# Fitting a nanobody to a Spo0A homolog

A phenylalanine sits in a loop of our target, beside a proline and near a helix bearing a valine and a lysine. This largely hydrophobic patch belongs to the stage 0 sporulation protein A homolog from Youngiibacter, shown here as what may be a single domain. The effects below come from a structural model, so structures and outcomes alike are predictions that nobody has verified.

The target: MKEQTIVIGHSSMSVIEKLRTSLERRGYRIYAFQSIEEVLRTARRVKPDIVIMPLEIGGSSTVATARVLESDFVTSVVFIVDQPEGPFRKTLETMNLYAYITFPMTLDSLYKTVELAVNTSRKILELKLKLLEVEKKLEGRITVEKAKGILMKEENMTEEEAFACLRKMAMDMCLPMEKAAKAVVSHGFRKE

The starting nanobody: QVQLVESGGGLVQAGGSLRLSCAASGSNFSRNSFGWYRQAPGKERELVAAITSDGSTKYADSVKGRFTISRDNAKNTVYLQMNSLKPEDTAVYYCNFRSGWSDDPDIVYLEYWGKGTPVTVSS

A model of the two together, with the target as the first chain:
């Protein structure tokens, strides 16, 4: 509930331990791994508030993994970057959700940066899930309108009669209105 | 990702010289700090020499005047020239790479270590 969780990926165990020690002292729950595959697997299972990792682990780029985590609404990634200028900027511009950190920094700055990243990640995920819910409702409304159009044209119904028909079909089938409408769109209207 | 490979260790007689090399890959070498540490059997790892990105150096008191750290950014390599070697210099020498250098406990920096190269100085 209040427990904030971070997954760390890095090929260097000394880096992992430095970050773990610093962040655990601040109260974060830390999972840390030296492979991209374990980071991805654990992030999907745990759904941490953020993932912290460099642009490469074990010679393999982490960018594709970060995109997957963002697109699947799992978490946001904070990159550890050695050179904030140059080609990594173009890579960052193609991504929607993350920040980066560069060392050295003060312990206070690390804590503030991580706190902001965690809070921002939670807000963005919340908004994305709400957007998906709205899109799903809109899709359902469109399907209902299509079904009404079919009933109005093929069964010579008024709009109100078509809506009442769909509502009765949904009740008889013990399905949501949208599912009954999908049946009409897919298979047409069936006399009882 | 940063990878460090040390070389140049071995057996040498007291009074002799060795040059250690540490080749770095996977990061911008010129913007970061390097150090050499050593660990003798039964002792803690200790700093021998460090060099910052701007070329500033630090040395342990026990090696001042005998050891010189330098860097070649074009080759992504840091060197430790060890002269007037003593049996007390016998240790495994480790290359260390840092995202910065600070004695301030409130500064967080990342550091990476090589696997080490042994140096033995005989009497």
């Amino acid at each position: 509930m209040k427990e904030q969780t971070i997954v760390i990926g890095h090929s260097s165990m000394s880096v992992i331990e430095k970050l773990r020690t610093s962040l655990e002292r601040r109260g974060y729950r830390i999972y840390a791994f030296q492979s991209i595959e374990e980071v991805l697997r654990t992030a999907r299972r745990v759904k941490p508030d953020i993932v912290i990792m460099p642009l490469e682990i074990g010679g393999s780029s982490t960018v594709a993994t970060a995109r997957v985590l963002e697109s699947d609404f799992v978490t946001s990634v904070v990159f550890i970057v050695d050179q904030p200028e140059g080609p990594f900027r173009k890579t960052l511009e193609t991504m929607n959700l993350y920040a980066y950190i560069t060392f050295p920094m003060t312990l206070d700055s690390l804590y503030k940066t991580v706190e902001l990243a965690v809070n921002t990640s939670r807000k963005i995920l919340e908004l994305k899930l709400k957007l998906l819910e709205v899109e799903k409702k809109l899709e359902g409304r469109i399907t209902v309108e299509k079904a009404k159009g079919i009933l109005m044209k093929e069964e010579n119904m008024t709009e109100e009669e078509a809506f009442a028909c769909l509502r009765k079909m949904a009740m008889d089938m013990c399905l949501p209105m949208e599912k009954a409408a999908k049946a009409v769109v897919s298979h047409g209207f069936r006399k009882e | 990702q940063v990878q460090l490979v040390e070389s140049g260790g071995g057996l040498v007689q007291a009074g002799g010289s060795l040059r250690l090399s540490c080749a770095a890959s996977g990061s911008n070498f010129s913007r970061n700090s390097f150090g050499w540490y050593r660990q003798a059997p039964g002792k803690e790892r200790e700093l021998v020499a460090a060099i910052t990105s701007d070329g500033s150096t630090k040395y342990a008191d026990s090696v001042k005047g005998r050891f010189t750290i330098s860097r070649d950014n074009a080759k992504n390599t840091v060197y430790l020239q060890m002269n007037s070697l003593k049996p007390e210099d016998t240790a495994v020498y480790y290359c260390n790479f840092r995202s910065g250098w600070s004695d301030d406990p409130d500064i967080v920096y990342l550091e990476y270590w090589g696997k080490g190269t042994p140096v033995t100085v005989s009497s």

Numbering is sequential along each chain, with no antibody scheme. All changes are to the nanobody, and each candidate is compared with the parent sequence, the best one up to that point.

At the start, CDR3 supplies most of the interface. Its V108 and L110 both rest against that phenylalanine, the target's F103, while its Y112 meets the target's H10, S12 and V15.

## F29→N, D106→K and V108→I

Predicted affinity increases, and all three changes enter the parent sequence. In CDR1, F29 has no lasting contact, whereas N29 grazes the target's F103 and P104. In CDR3, K106 keeps the backbone hydrogen bond to the target's L107 despite the reversed charge. The larger I108 retains its backbone bond to the target's M105 and now also packs against it, but leaves the target's L110. No single change can take the credit.

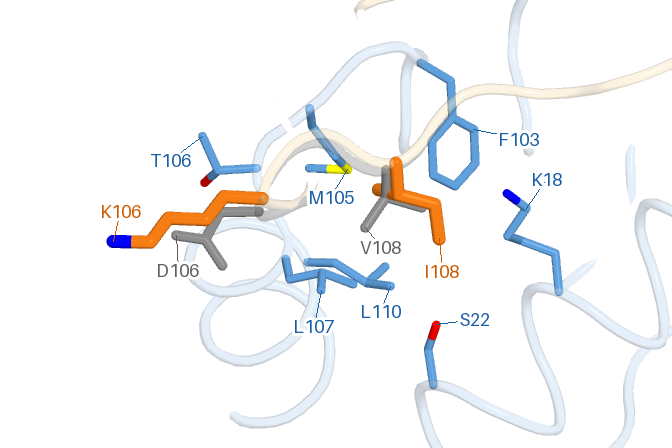
V108→I and D106→K near the target's F103, M105 and L107, with old side chains gray, new ones orange and target residues blue. Each close-up shows one of several predicted models, with close polar atoms joined by dashes; only those that persist from model to model count as bonds in the text.

## N29→V, Y109→L and L110→F

This candidate is a far poorer predicted binder, and the parent stays. The model cannot place it reliably, leaving no new contacts to inspect. In the parent, L110 lies against the target's V15 and F103, where a rigid ring may fit badly. N29 and CDR3's Y109 touch the target only lightly.

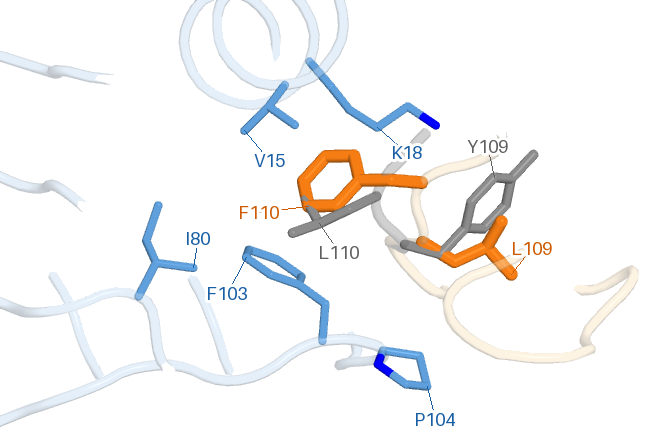
L110→F and Y109→L with the target's V15, K18 and F103.

## G100→A, Y109→I and L110→F

Predicted binding is much weaker, again without a dependable pose. L110→F recurs, which makes it a suspect, but so does the removal of Y109. CDR3's G100, which brushes the target's P104, may also allow a backbone shape that alanine resists.

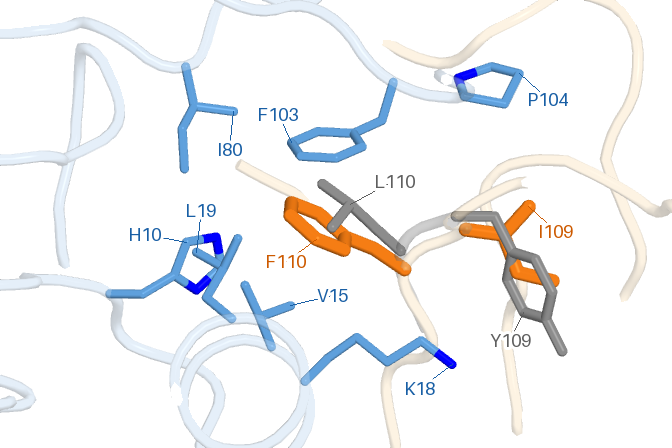
L110→F and Y109→I with the target's V15, F103 and P104.

## N28→S, I107→E and I108→L

The result is a predicted gain, and this candidate becomes the parent. L108 keeps the backbone bond to the target's M105 and nestles among its F103, T106, L107 and L110, giving up K18. Leucine branches farther from the backbone than isoleucine, which may suit this hollow. E107 shifts from the target's T106 to P104, and CDR1's S28 skims the target's D82, Q83 and E85, where N28 leaned on Q83.

Elsewhere, the nanobody's Q1 gains a hydrogen bond to the target's G58 backbone and R31 reaches the target's P104, while K106 loses its backbone bond. The benefit belongs to the set.

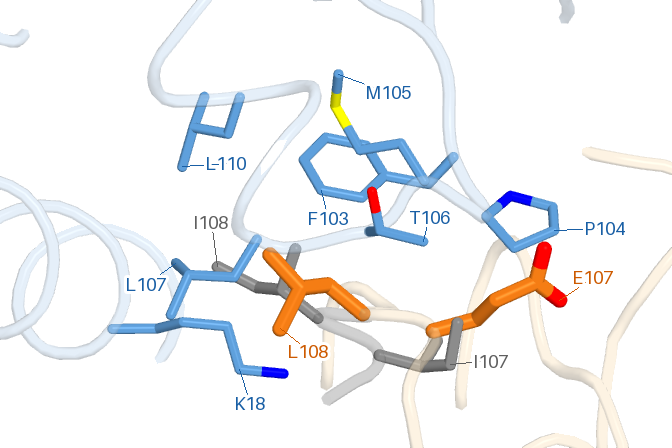
I108→L and I107→E beside the target's F103, P104, T106 and L107.

## N29→I, L108→F and L110→Y

These changes are predicted to be very harmful, and no credible pose emerges. By now the parent's N29 touches the target's P84 and hydrogen-bonds to its F103 backbone, a bond an isoleucine side chain cannot make. Replacing both leucines with rings may also crowd the target's F103.

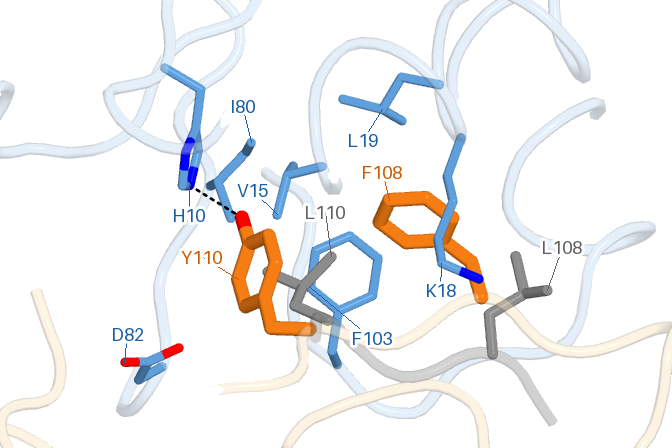
L108→F and L110→Y with the target's V15, K18 and F103.

## S30→M, L108→D and Y109→W

Predicted affinity decreases sharply, and the binding position becomes uncertain. Aspartate would bring a charge into L108's hydrophobic surroundings, which is usually costly. Methionine lacks the hydroxyl that CDR1's S30 offers the target's E85. The parent's Y109 bonds to the target's K18 through its backbone, so tryptophan's effect is harder to read.

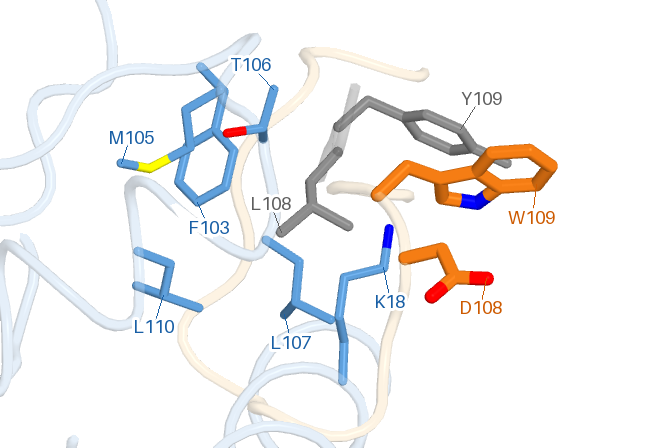
L108→D and Y109→W, laid onto the earlier design's pose, near the target's K18, F103 and L107.

## G100→S, S102→T and Y112→M

A large predicted loss follows, with no trustworthy placement. Methionine removes the broad ring that Y112 lays across the target's H10, S12 and V15. The other two changes add bulk near the target's P104, which the parent's S102 contacts. Any of them could be responsible.

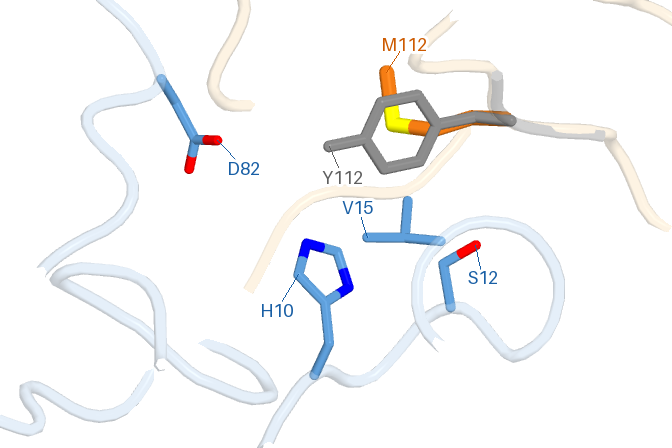
Y112→M, laid onto the earlier design's pose, with the target's H10, S12 and V15.

## E111→P

This change is predicted to be helpful and joins the parent sequence. E111 contributes a backbone hydrogen bond to the target's S14. Proline preserves it and adds packing against the target's S14, V15 and K18, although Q1 no longer rests on the target's S11. Here the credit is clear. The ring probably complements the helix surface, and it may also stiffen CDR3 in a useful shape.

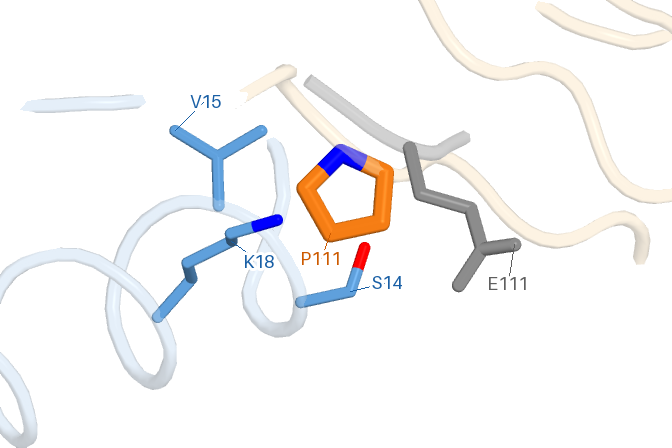
E111→P beside the target's S14, V15 and K18.

## G26→P, S28→D and L108→Y

Predicted binding is far weaker, so the parent is kept. Y108 actually reaches farther than leucine, touching the target's L19 and hydrogen-bonding to its S22 and K18 backbone. But CDR1 loosens. P26 loses glycine's light contact, D28 only grazes the target's Q83, and N29 and S30 lose their hydrogen bonds. New contacts in one loop apparently fail to repay losses in the other.

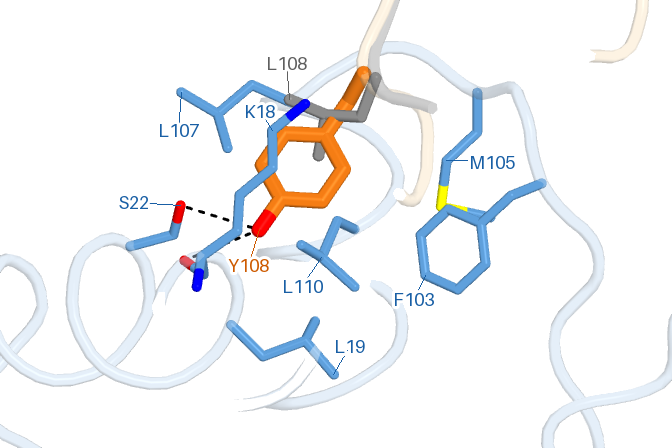
L108→Y with the target's K18, L19, S22 and F103.

## S27→E, E107→Y and L110→F

The candidate is a much poorer predicted binder. F110 keeps the target's V15 and F103 and adds L19. Y107 trades the target's P104 and M105 for T106, and K106 regains its backbone bond. However, E27 loses serine's faint CDR1 contacts, Q1 loses its bonds to the target's E56 and G58, and N29 leaves the target's P84. The nanobody may be sitting differently.

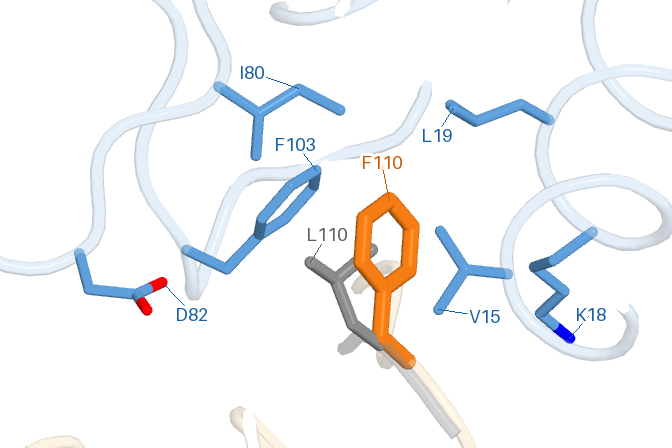
L110→F among the target's V15, L19 and F103.

## S28→Y, S99→K and L110→Y

Predicted affinity falls steeply, and the model finds no convincing pose. Each new side chain is larger: at 28 by the target's Q83, at CDR3's 99 near the target's F103, and at 110 against the target's V15 and F103. Crowding is plausible, though its source is unresolved.

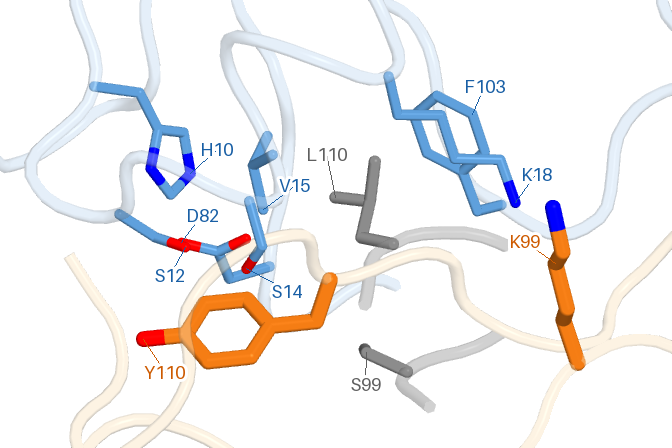
L110→Y and S99→K, laid onto the earlier design's pose, with the target's V15 and F103.

## L110→I

The change brings a large predicted loss. I110 still touches the target's V15 and F103, yet Q1's bonds to the target's E56 and G58 disappear, as does N29's contact with the target's P84. The local contacts do not explain this. Since the two side chains are isomers, shape probably matters, with branching near the backbone perhaps shifting the whole nanobody.

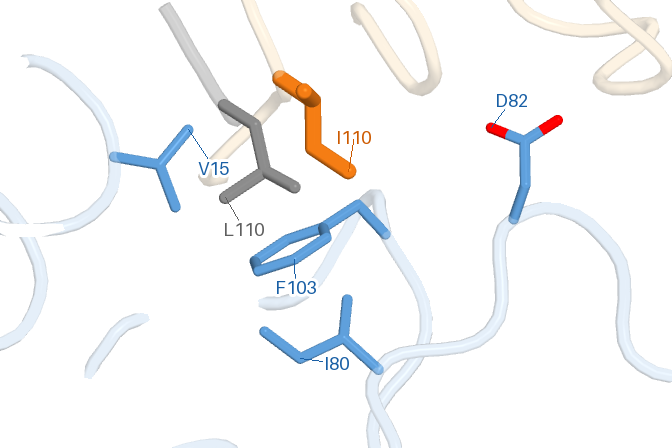
L110→I with the target's V15, I80 and F103.

## S27→Y, R31→F and Y109→I

Together these are predicted to be strongly harmful, leaving the pose unresolved. CDR1 loses the flexible R31 that lies against the target's P104, and gains a ring at 27, near the target's acidic D82. Isoleucine could in principle keep Y109's backbone bond to the target's K18, so that bond alone offers no explanation.

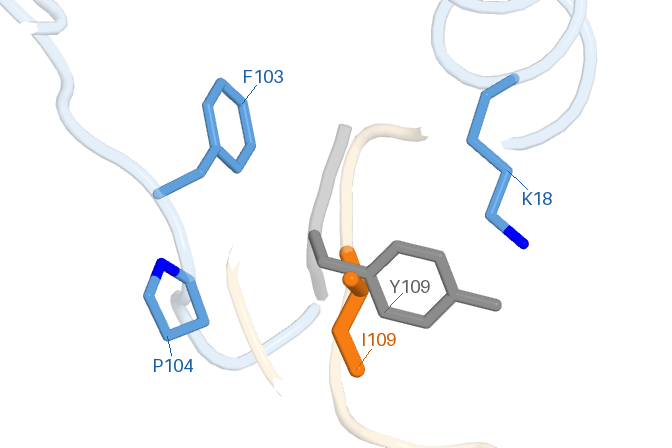
Y109→I near the target's K18, F103 and P104.

## S30→R, S102→M and Y109→Q

Predicted binding weakens greatly. Arginine might seem a natural partner for the target's E85, but R30 makes no lasting contact where serine made a hydrogen bond. M102 and R31 both lose the target's P104, and Q109 only brushes the target's K18 and P104. The two leucines pick up contacts, but longer side chains seem unable to replace the close-fitting serines.

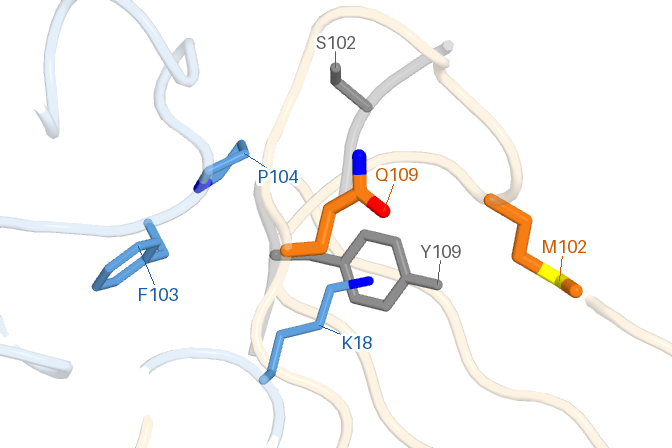
Y109→Q and S102→M with the target's K18, F103 and P104.

## S33→D

On its own, this is predicted to be very harmful, and no reliable pose remains. CDR1's S33 has no persistent target contact, so the interface does not explain the result. A charge here might disturb the nanobody's own loops.

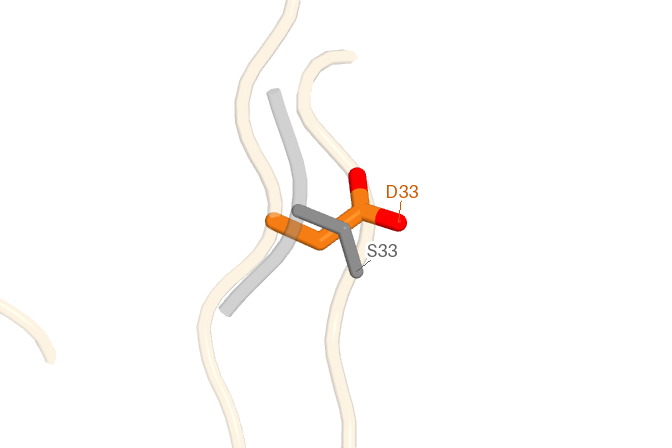
S33→D, with no target residue close enough to be drawn.

## S28→T, S102→D and Y109→D

This candidate is a far weaker predicted binder, with no settled placement, and the parent stands. T28 adds a methyl group beside the target's Q83. The aspartates put negative charge near the target's nonpolar P104 and at position 109, where proximity to the target's K18 evidently does not rescue the set.

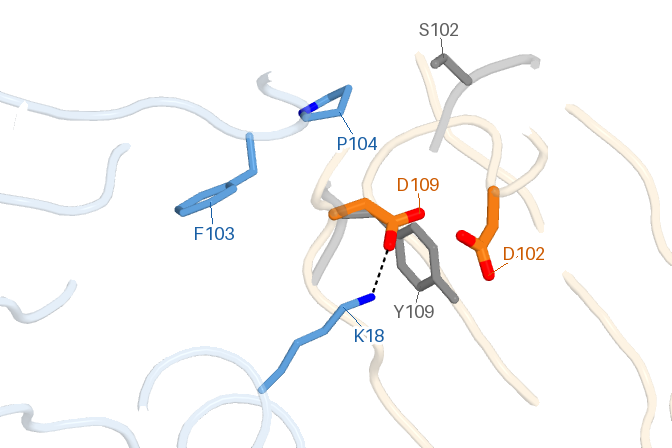
Y109→D and S102→D with the target's K18, F103 and P104.

## What this target wants

The best design is the E111→P candidate, which also carries N28→S, F29→N, D106→K, I107→E and V108→L relative to the start. Its predicted binding is far stronger than the starting nanobody's, and its interface is modelled with confidence.

The final sequence: QVQLVESGGGLVQAGGSLRLSCAASGSSNSRNSFGWYRQAPGKERELVAAITSDGSTKYADSVKGRFTISRDNAKNTVYLQMNSLKPEDTAVYYCNFRSGWSDDPKELYLPYWGKGTPVTVSS

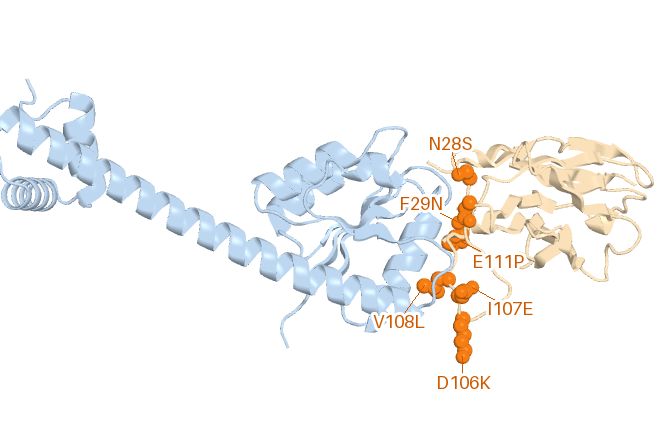
The final complex, with the target pale blue, the nanobody pale orange and side chains that differ from the start as orange spheres.

The predictions favor a precisely shaped hydrophobic CDR3 around the target's F103. That means leucine at 108, backbone-bonded to the target's M105, and leucine at 110, against the target's V15. Proline at 111 adds packing along the target's helix, and Y112 covers the target's H10 and S12.

Around this core, they favor small polar residues: S28 by the target's Q83, N29 bonding to its F103 backbone and S30 to its E85. The nanobody's R31, S102 and E107 gather at the target's P104, while Q1 holds the target's S11, E56 and G58.

The clearest things to avoid are isoleucine at 110 and aspartate at 33, each a large predicted loss alone. Aromatic rings at 108 or 110, and any replacement of Y109, also accompany predicted losses, though always alongside other changes. Extra CDR3 contacts are not favored when CDR1 loses its hold.